# Swapping side chains on a minibinder for a bacterial acyltransferase

The target is a bacterial acyltransferase, or possibly one domain of it. The site lies at the start of its chain, where short strands and connecting loops present a mix of hydrophobic and charged side chains.

Target sequence: MHLICADKAEIKIGDNVRFANGFQHIGCSNGIRIGNNVLVAAFVHINDGNHKYVDIDIPIINQGSYSKGKIKIGNNVWIGHSAHILGGVEIGDNVVIGAGAVVTRNIPPFSVAVGNPARVIKKYDKGIKKWIRV

Starting minibinder, 78 residues: MFKLSLVDGNLVIEADIPSNVSLTMKLEDGVVTVEAIAKKDPKNPKTVKFTLKLDDPDIYAKMAKYQAEMQELFAAAQ

Backbone model:
Amino acid sequence: MHLICADKAEIKIGDNVRFANGFQHIGCSNGIRIGNNVLVAAFVHINDGNHKYVDIDIPIINQGSYSKGKIKIGNNVWIGHSAHILGGVEIGDNVVIGAGAVVTRNIPPFSVAVGNPARVIKKYDKGIKKWIRV
Amino acid sequence: MFKLSLVDGNLVIEADIPSNVSLTMKLEDGVVTVEAIAKKDPKNPKTVKFTLKLDDPDIYAKMAKYQAEMQELFAAAQ
Repeated sequence: MHLICADKAEIKIGDNVRFANGFQHIGCSNGIRIGNNVLVAAFVHINDGNHKYVDIDIPIINQGSYSKGKIKIGNNVWIGHSAHILGGVEIGDNVVIGAGAVVTRNIPPFSVAVGNPARVIKKYDKGIKKWIRV
Repeated sequence: MFKLSLVDGNLVIEADIPSNVSLTMKLEDGVVTVEAIAKKDPKNPKTVKFTLKLDDPDIYAKMAKYQAEMQELFAAAQ
């Protein structure tokens, strides 16, 4: 995998984080934290950067960049093949992100999220000890 | 594996991080700080920490030195 860090930015990768054989990109403009016991499949992109576009009087290429906020990935997470994690997203503990998912919003702990944009399709019910379709 | 390169003036880390190693990379005011902590023995963690000024005229020699130190830490951690 590749790590790139912009000025005043920090990447932190915890223990037992495995990057599958293939390419992954971690591009940091503000902050990216990956916790412990994380599987990162091939072709995953984690990038907290964005471009400004809202001023129609200035070409987009000249409006500059920003970060929507830091990315935080919790513990015991599986990030599926070709998933994209966007800026300002917090992924909780015990989460599965489906292959090809585009994560644009926070994912609560004990969840399976899939799709573009990613939506939670299962939650773990601790009372009955099962993953429940939602 | 741990490899340092410069791509368009940016320091890029290419790595296969061992399971018992944590890694931090920070850039501030043209200075990159990298820290790896190996916890194969949790009561005696081993650390490699280095800094690189991106405008250092000796940057490639220092990159080669720090790359070797980090590869040594990664090998010992497995």

In the starting model, the binder's second strand forms backbone hydrogen bonds with target Met1 and Leu3, while its third strand pairs with the target stretch from Lys8 to Ile13. Every structure and outcome here is a computed view of the interface, and none is a laboratory measurement. Each step makes one swap in the incumbent, the best design so far, and is judged against it.

## 1. Met25 to Phe

The predicted binding outcome for Met25 to Phe, compared with the starting design, is a large gain. On the binder's third strand, methionine rests against target Leu3 and Cys5 and shares a backbone hydrogen bond with Ile11. Phenylalanine keeps all of this and also presses against target Ile4 and Ile11. Its broad, rigid ring probably fills this hydrophobic patch more completely. The swap is carried forward.

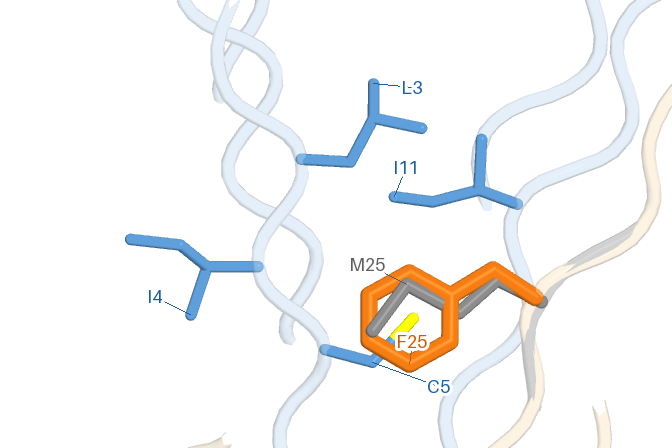
Met25 to Phe, with the old side chain in gray, the new one in orange, and target Leu3, Ile4, Cys5 and Ile11 in blue. Throughout, dashed lines are the polar contacts of just the one model drawn; some don't hold up in repeat predictions, and the text doesn't count them.

## 2. Leu27 to Gln

Against the target, the Leu27 to Gln variant is predicted to perform better than the incumbent. Both third-strand residues lie against target Ala6 and Asp7 and pair with the backbone of Lys8 and Ala9. Glutamine trades leucine's packing against target Cys5 for a hydrogen bond to its backbone, and binder Gly30 gains a backbone hydrogen bond to target Asp7. An amide may suit the exposed backbone around this loop. Gln27 joins Phe25 in the incumbent.

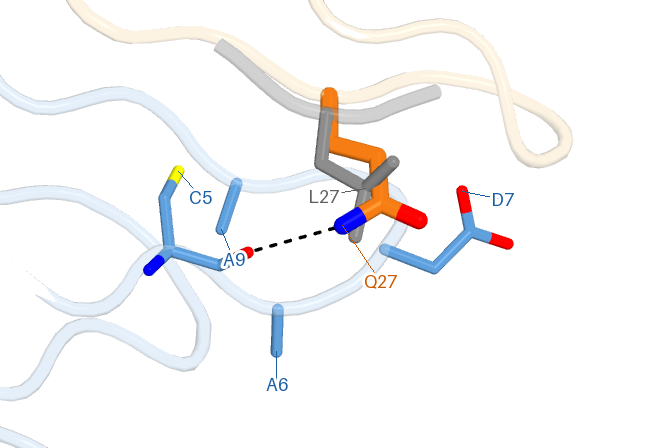
Leu27 to Gln beside target Cys5, Ala6, Asp7 and Ala9.

## 3. Gln27 to His

Gln27 to His is probably indistinguishable from the incumbent in predicted binding. Histidine keeps the hydrogen bond to the backbone of target Cys5 and adds others at Ala6 and Asp7, while binder Gly30 loses its bond to target Asp7. The gains and the loss may offset each other, and Gln27 stays.

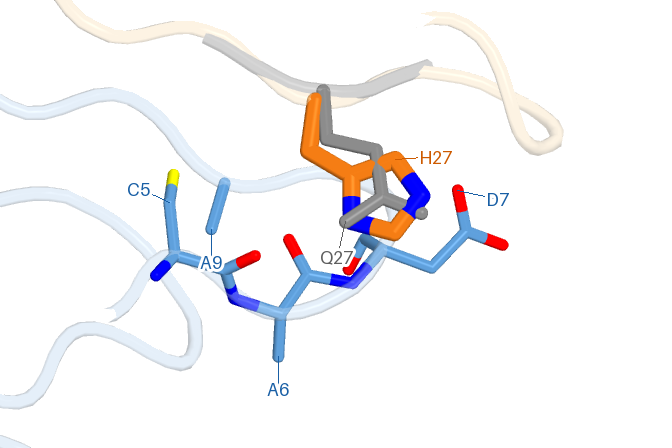
Gln27 to His with target Cys5, Ala6, Asp7 and Ala9.

## 4. Ser22 to Asp

The computed outcome for Ser22 to Asp, relative to the incumbent, is a loss. Serine, early in the third strand, touches target Gly14. Aspartate also reaches target Asp15 and bonds to its backbone, but this brings negative charges together, and the salt bridge from binder Lys39 to target Asp15 disappears. The electrostatic cost likely outweighs the new bond, so Ser22 stays.

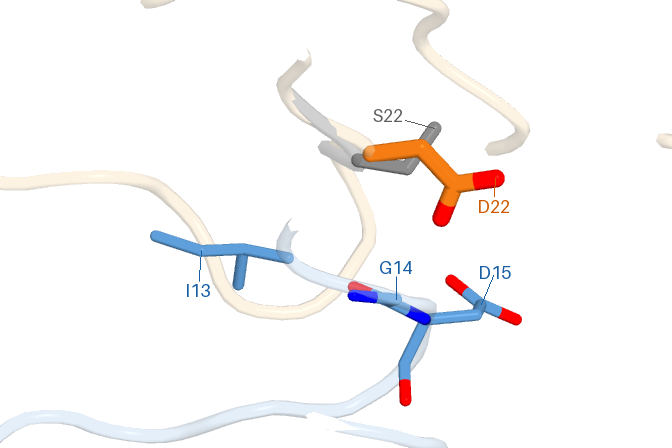
Ser22 to Asp near target Ile13, Gly14 and Asp15.

## 5. Ala15 to Asp

The Ala15 to Asp variant is expected to perform worse against the target than the incumbent. This second-strand position keeps its backbone hydrogen bond with target Met1, so the contacts do not explain the drop. Aspartate's generally poor fit in strands is one possible cause. The binder keeps Ala15.

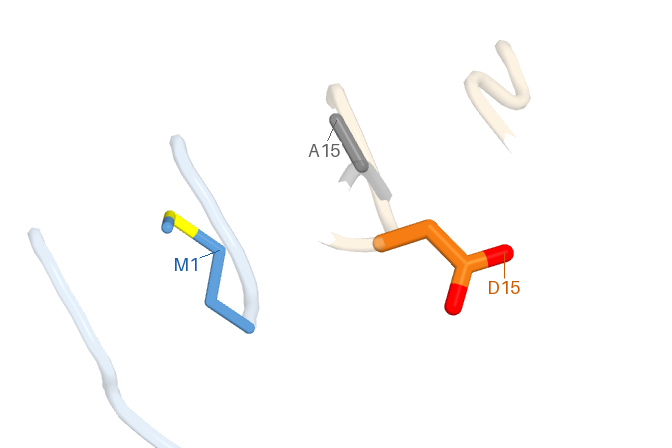
Ala15 to Asp next to target Met1.

## 6. Leu11 to Trp

Leu11 to Trp is modelled as probably looser than the incumbent. On the second strand, leucine only grazes target Leu3, Ile4 and Cys5. Tryptophan gains a backbone hydrogen bond with target Cys5, but binder Gln27 loses its own bond to that residue, and binder Gly30 loses its bond to target Asp7. The bulky ring may unsettle the neighboring contacts. The swap is dropped.

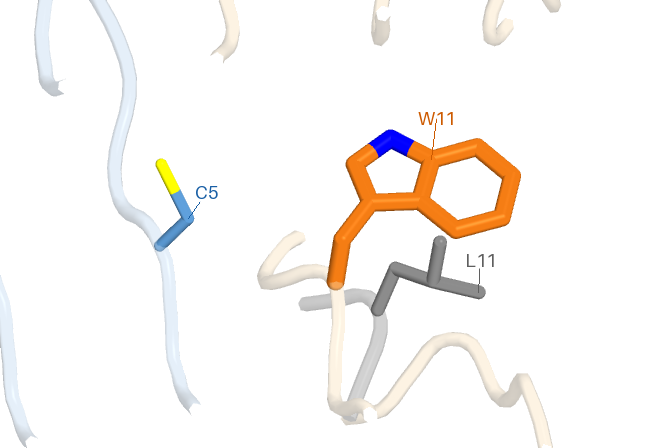
Leu11 to Trp beside target Cys5.

## 7. Lys26 to Ser

For Lys26 to Ser, the predicted result against the incumbent is a wash. Either side chain at this third-strand position lies against target Glu10. Lysine forms no salt bridge with that glutamate in the model, which may be why its length and positive charge are dispensable. Lys26 remains.

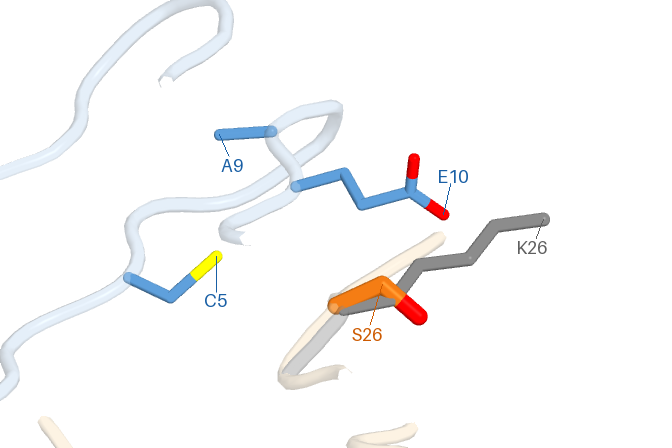
Lys26 to Ser with target Cys5, Ala9 and Glu10.

## 8. Phe25 to Arg

Against the target, the Phe25 to Arg variant is predicted to fare far worse than the incumbent. Arginine bonds to the backbone of target Leu3 but gives up the ring's packing against Leu3 and Ile11. Binder Gln27 also loses its bond to target Cys5, and binder Asp29 its salt bridge with target Lys8. Burying a charge in a hydrophobic patch is probably costly. Phe25 stays.

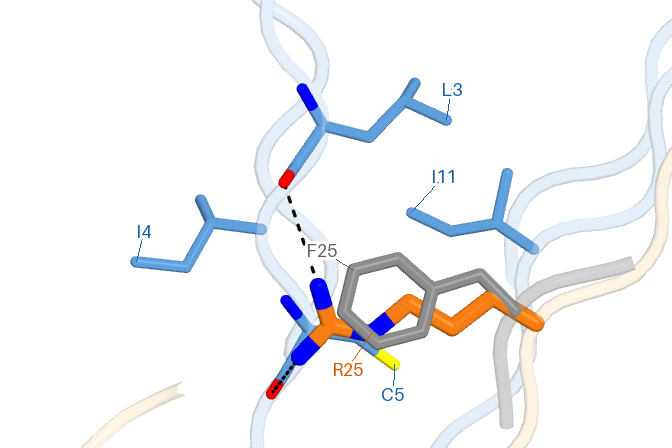
Phe25 to Arg among target Leu3, Ile4, Cys5 and Ile11.

## 9. Ser22 to Asn

Ser22 to Asn is computed to be probably no tighter or looser than the incumbent. Asparagine keeps serine's contact with target Gly14 and adds a hydrogen bond to target Asp15. It is nearly the same shape as aspartate, which points to charge as the trouble in step 4. Ser22 is retained.

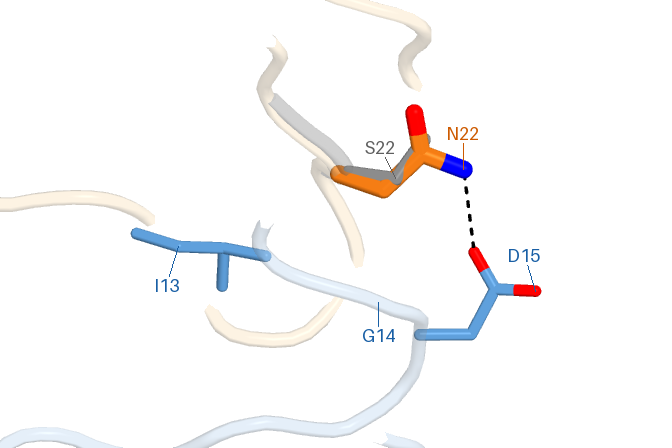
Ser22 to Asn near target Ile13, Gly14 and Asp15.

## 10. Ile13 to Phe

The modelled binding outcome for binder Ile13 to Phe, set against the incumbent, is a large loss. Both second-strand residues touch target Leu3 and pair with its backbone, but binder Phe25 now loses contact with target Ile4. A second ring may crowd the first, although so small a contact change hardly explains the size of the drop. The binder keeps Ile13.

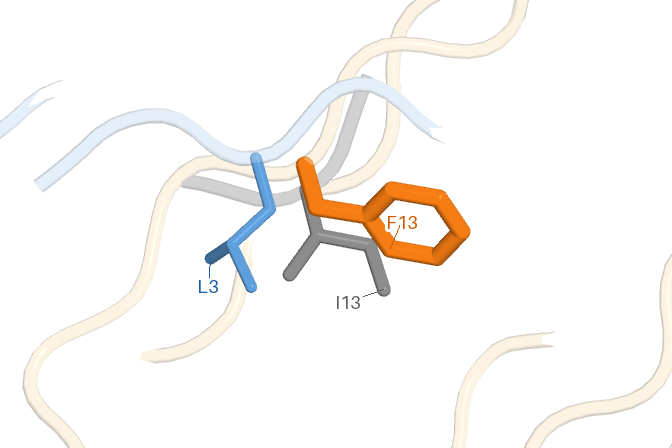
Binder Ile13 to Phe against target Leu3.

## 11. Phe25 to Lys

In the prediction, the Phe25 to Lys variant performs far worse than the incumbent. Lysine bonds to the backbone of target Leu3 and still touches Cys5, but the packing against Leu3, Ile4 and Ile11 is gone. The links from binder Gln27 to target Cys5 and from binder Asp29 to target Lys8 break too. As with arginine, a charged tip seems a poor replacement for the ring, which stays.

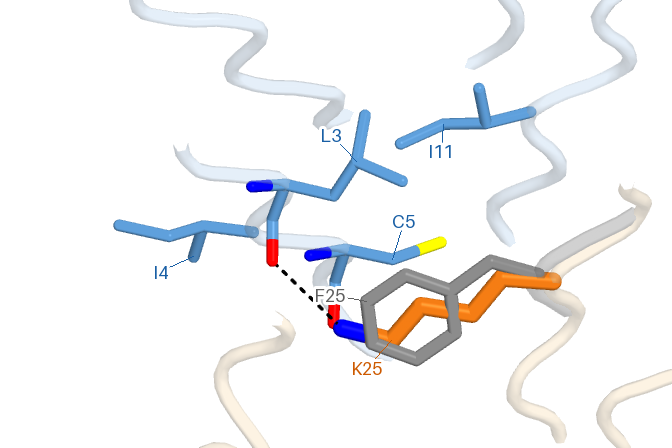
Phe25 to Lys among target Leu3, Ile4, Cys5 and Ile11.

## 12. Val21 to Ile

Val21 to Ile probably matches the incumbent in predicted affinity. Both side chains sit near the start of the third strand and only skim target Gly14. The extra carbon apparently finds no target surface to cover, and Val21 stays.

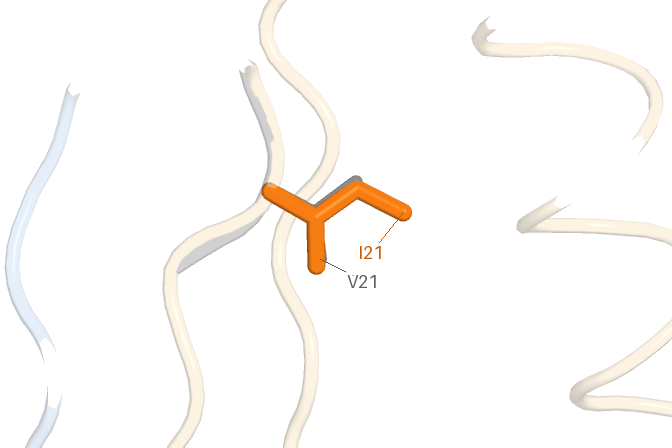
Val21 to Ile, with no target residue close enough to be drawn.

## 13. Thr24 to Ile

With the incumbent as the reference, the expected outcome for Thr24 to Ile is a wash. Either third-strand residue leans on target Glu10 and Lys12. Both branch close to the backbone and suit strands, so shape may matter more here than threonine's hydroxyl. Thr24 is kept.

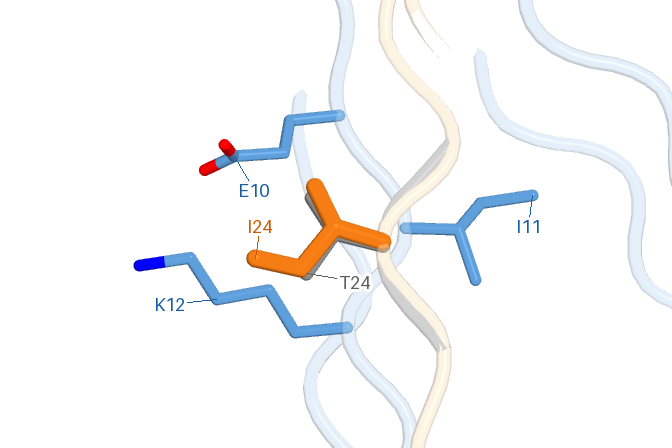
Thr24 to Ile alongside target Glu10, Ile11 and Lys12.

## 14. Gln27 to Val

The Gln27 to Val variant is predicted to perform on par with the incumbent. Valine preserves the backbone pairing with target Lys8 and Ala9 and replaces the hydrogen bond to Cys5 with simple packing. Binder Asp29 loses its salt bridge with target Lys8. Glutamine's side-chain bond therefore looks optional, and the contacts leave unclear why leucine does less well. Gln27 stays.

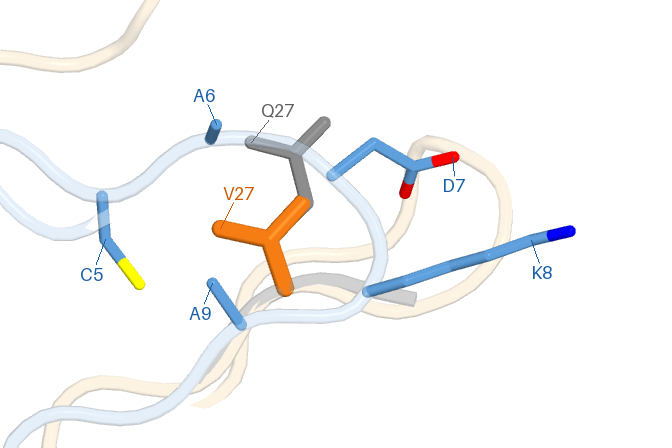
Gln27 to Val with target Cys5, Ala6, Asp7, Lys8 and Ala9.

## 15. Leu23 to Met

Leu23 to Met is probably indistinguishable from the incumbent in computed binding. This third-strand position holds its backbone hydrogen bond with target Ile13, while its packing shifts from that residue to target Leu3. One hydrophobic contact appears to stand in for another. Leu23 remains.

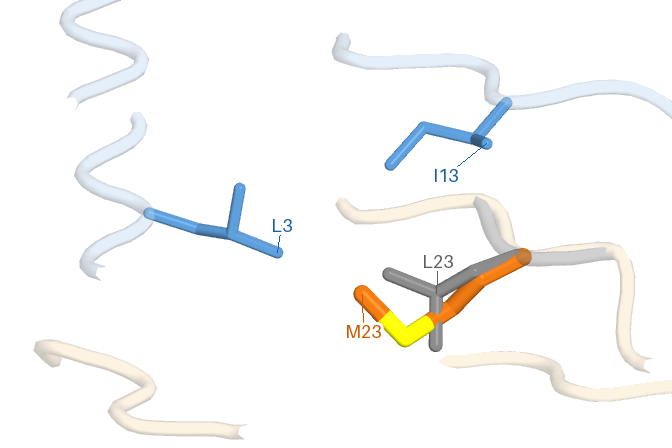
Leu23 to Met with target Leu3 and Ile13.

## 16. Glu28 to Leu

The predicted outcome for Glu28 to Leu is neither a gain nor a loss on the incumbent. At the end of the third strand, both residues make only glancing contact with target Asp7 and Lys8. The salt bridge from binder Asp29 to target Lys8 vanishes, suggesting again that it contributes little. Glu28 is kept.

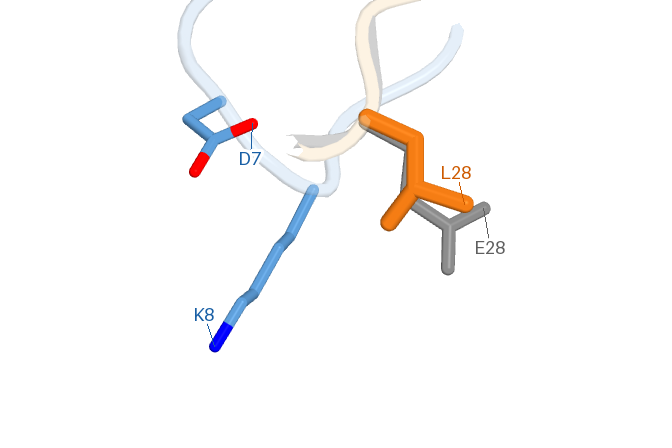
Glu28 to Leu near target Asp7 and Lys8.

## 17. Glu28 to Asp

Against the target, the Glu28 to Asp variant is modelled as level with the incumbent. Where glutamate hardly engages, aspartate forms a salt bridge with target Lys8 but also sits near the negative charge of target Asp7. Attraction and repulsion may cancel, and the incumbent is unchanged.

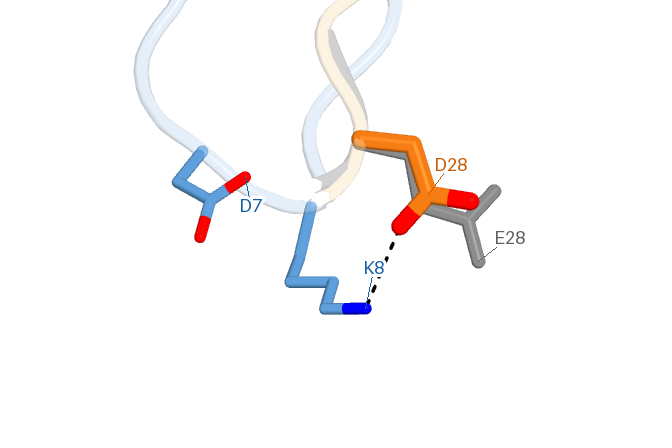
Glu28 to Asp beside target Asp7 and Lys8.

## 18. Gln27 to Glu

Gln27 to Glu is predicted to bind far more loosely than the incumbent. Glutamate bonds to the backbone of target Asp7 and Lys8 in place of Cys5, bringing its charge close to that of Asp7. Binder Asp29 and Gly30 lose their links to target Lys8 and Asp7, respectively. Each link is lost harmlessly in another swap at this position, so repulsion is the likelier cause. Gln27 stays.

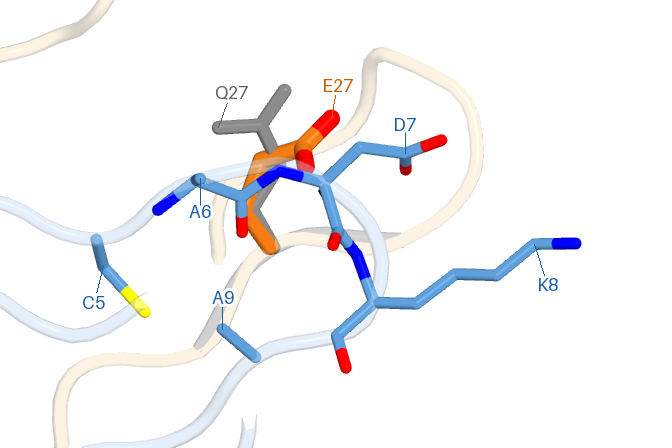
Gln27 to Glu with target Cys5, Ala6, Asp7, Lys8 and Ala9.

## 19. Lys26 to Glu

The computed binding outcome for Lys26 to Glu, compared with the incumbent, is a loss. The side chain still meets target Glu10, now acid against acid, and binder Thr24 loses its contact with that residue. Since serine is tolerated here, the penalty probably comes from adding a negative charge more than from removing a positive one. Lys26 stays.

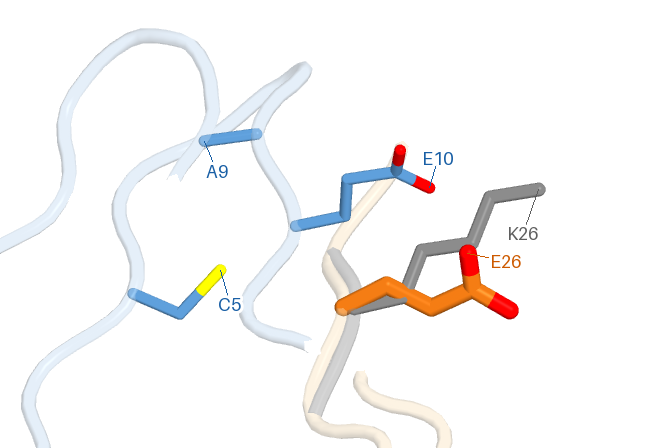
Lys26 to Glu with target Cys5, Ala9 and Glu10.

## The resulting design

The best design overall carries Met25 to Phe and Leu27 to Gln. It is predicted to bind far better than the starting design, and its interface is modelled with confidence.

Final sequence: MFKLSLVDGNLVIEADIPSNVSLTFKQEDGVVTVEAIAKKDPKNPKTVKFTLKLDDPDIYAKMAKYQAEMQELFAAAQ

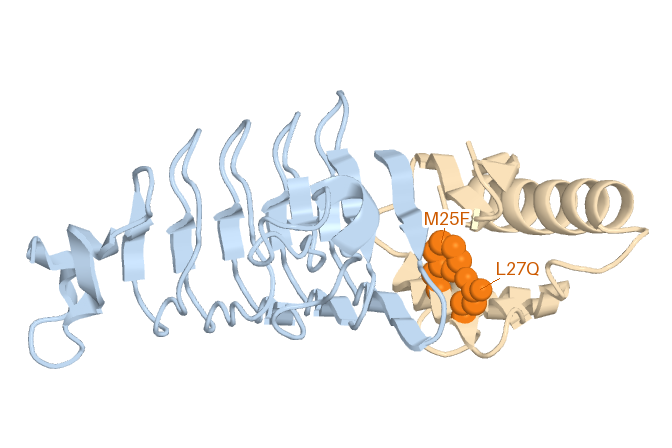
The final complex, with the target in pale blue, the binder in pale orange, and the changed side chains, Phe25 and Gln27, as orange spheres.

## What this target wants from a binder

The predictions favor a binder that pairs backbone to backbone with the site. Binder positions 13 and 15 meet target Leu3 and Met1, while positions 23, 25 and 27 follow the target from Ile13 back to Lys8.

Within that frame, the clearest preference is for phenylalanine at binder position 25, covering target Leu3, Ile4, Cys5 and Ile11. Methionine does much less well there, as do arginine and lysine. Large rings are not favored everywhere: on the binder's second strand, Leu11 is preferred to tryptophan and Ile13 strongly to phenylalanine. At binder position 27, glutamine, histidine and valine serve about equally, with leucine behind. Positions 21, 23 and 24 tolerate the similarly sized replacements tried, and position 28 accepts leucine or either acid.

Finally, the predictions favor avoiding acidic side chains at binder positions 22, 26 and especially 27, which face target Asp15, Glu10 and Asp7, and avoiding aspartate in place of binder Ala15. Extra hydrogen bonds alone bring no dependable predicted gain, particularly when they come with a like charge or at the cost of hydrophobic packing.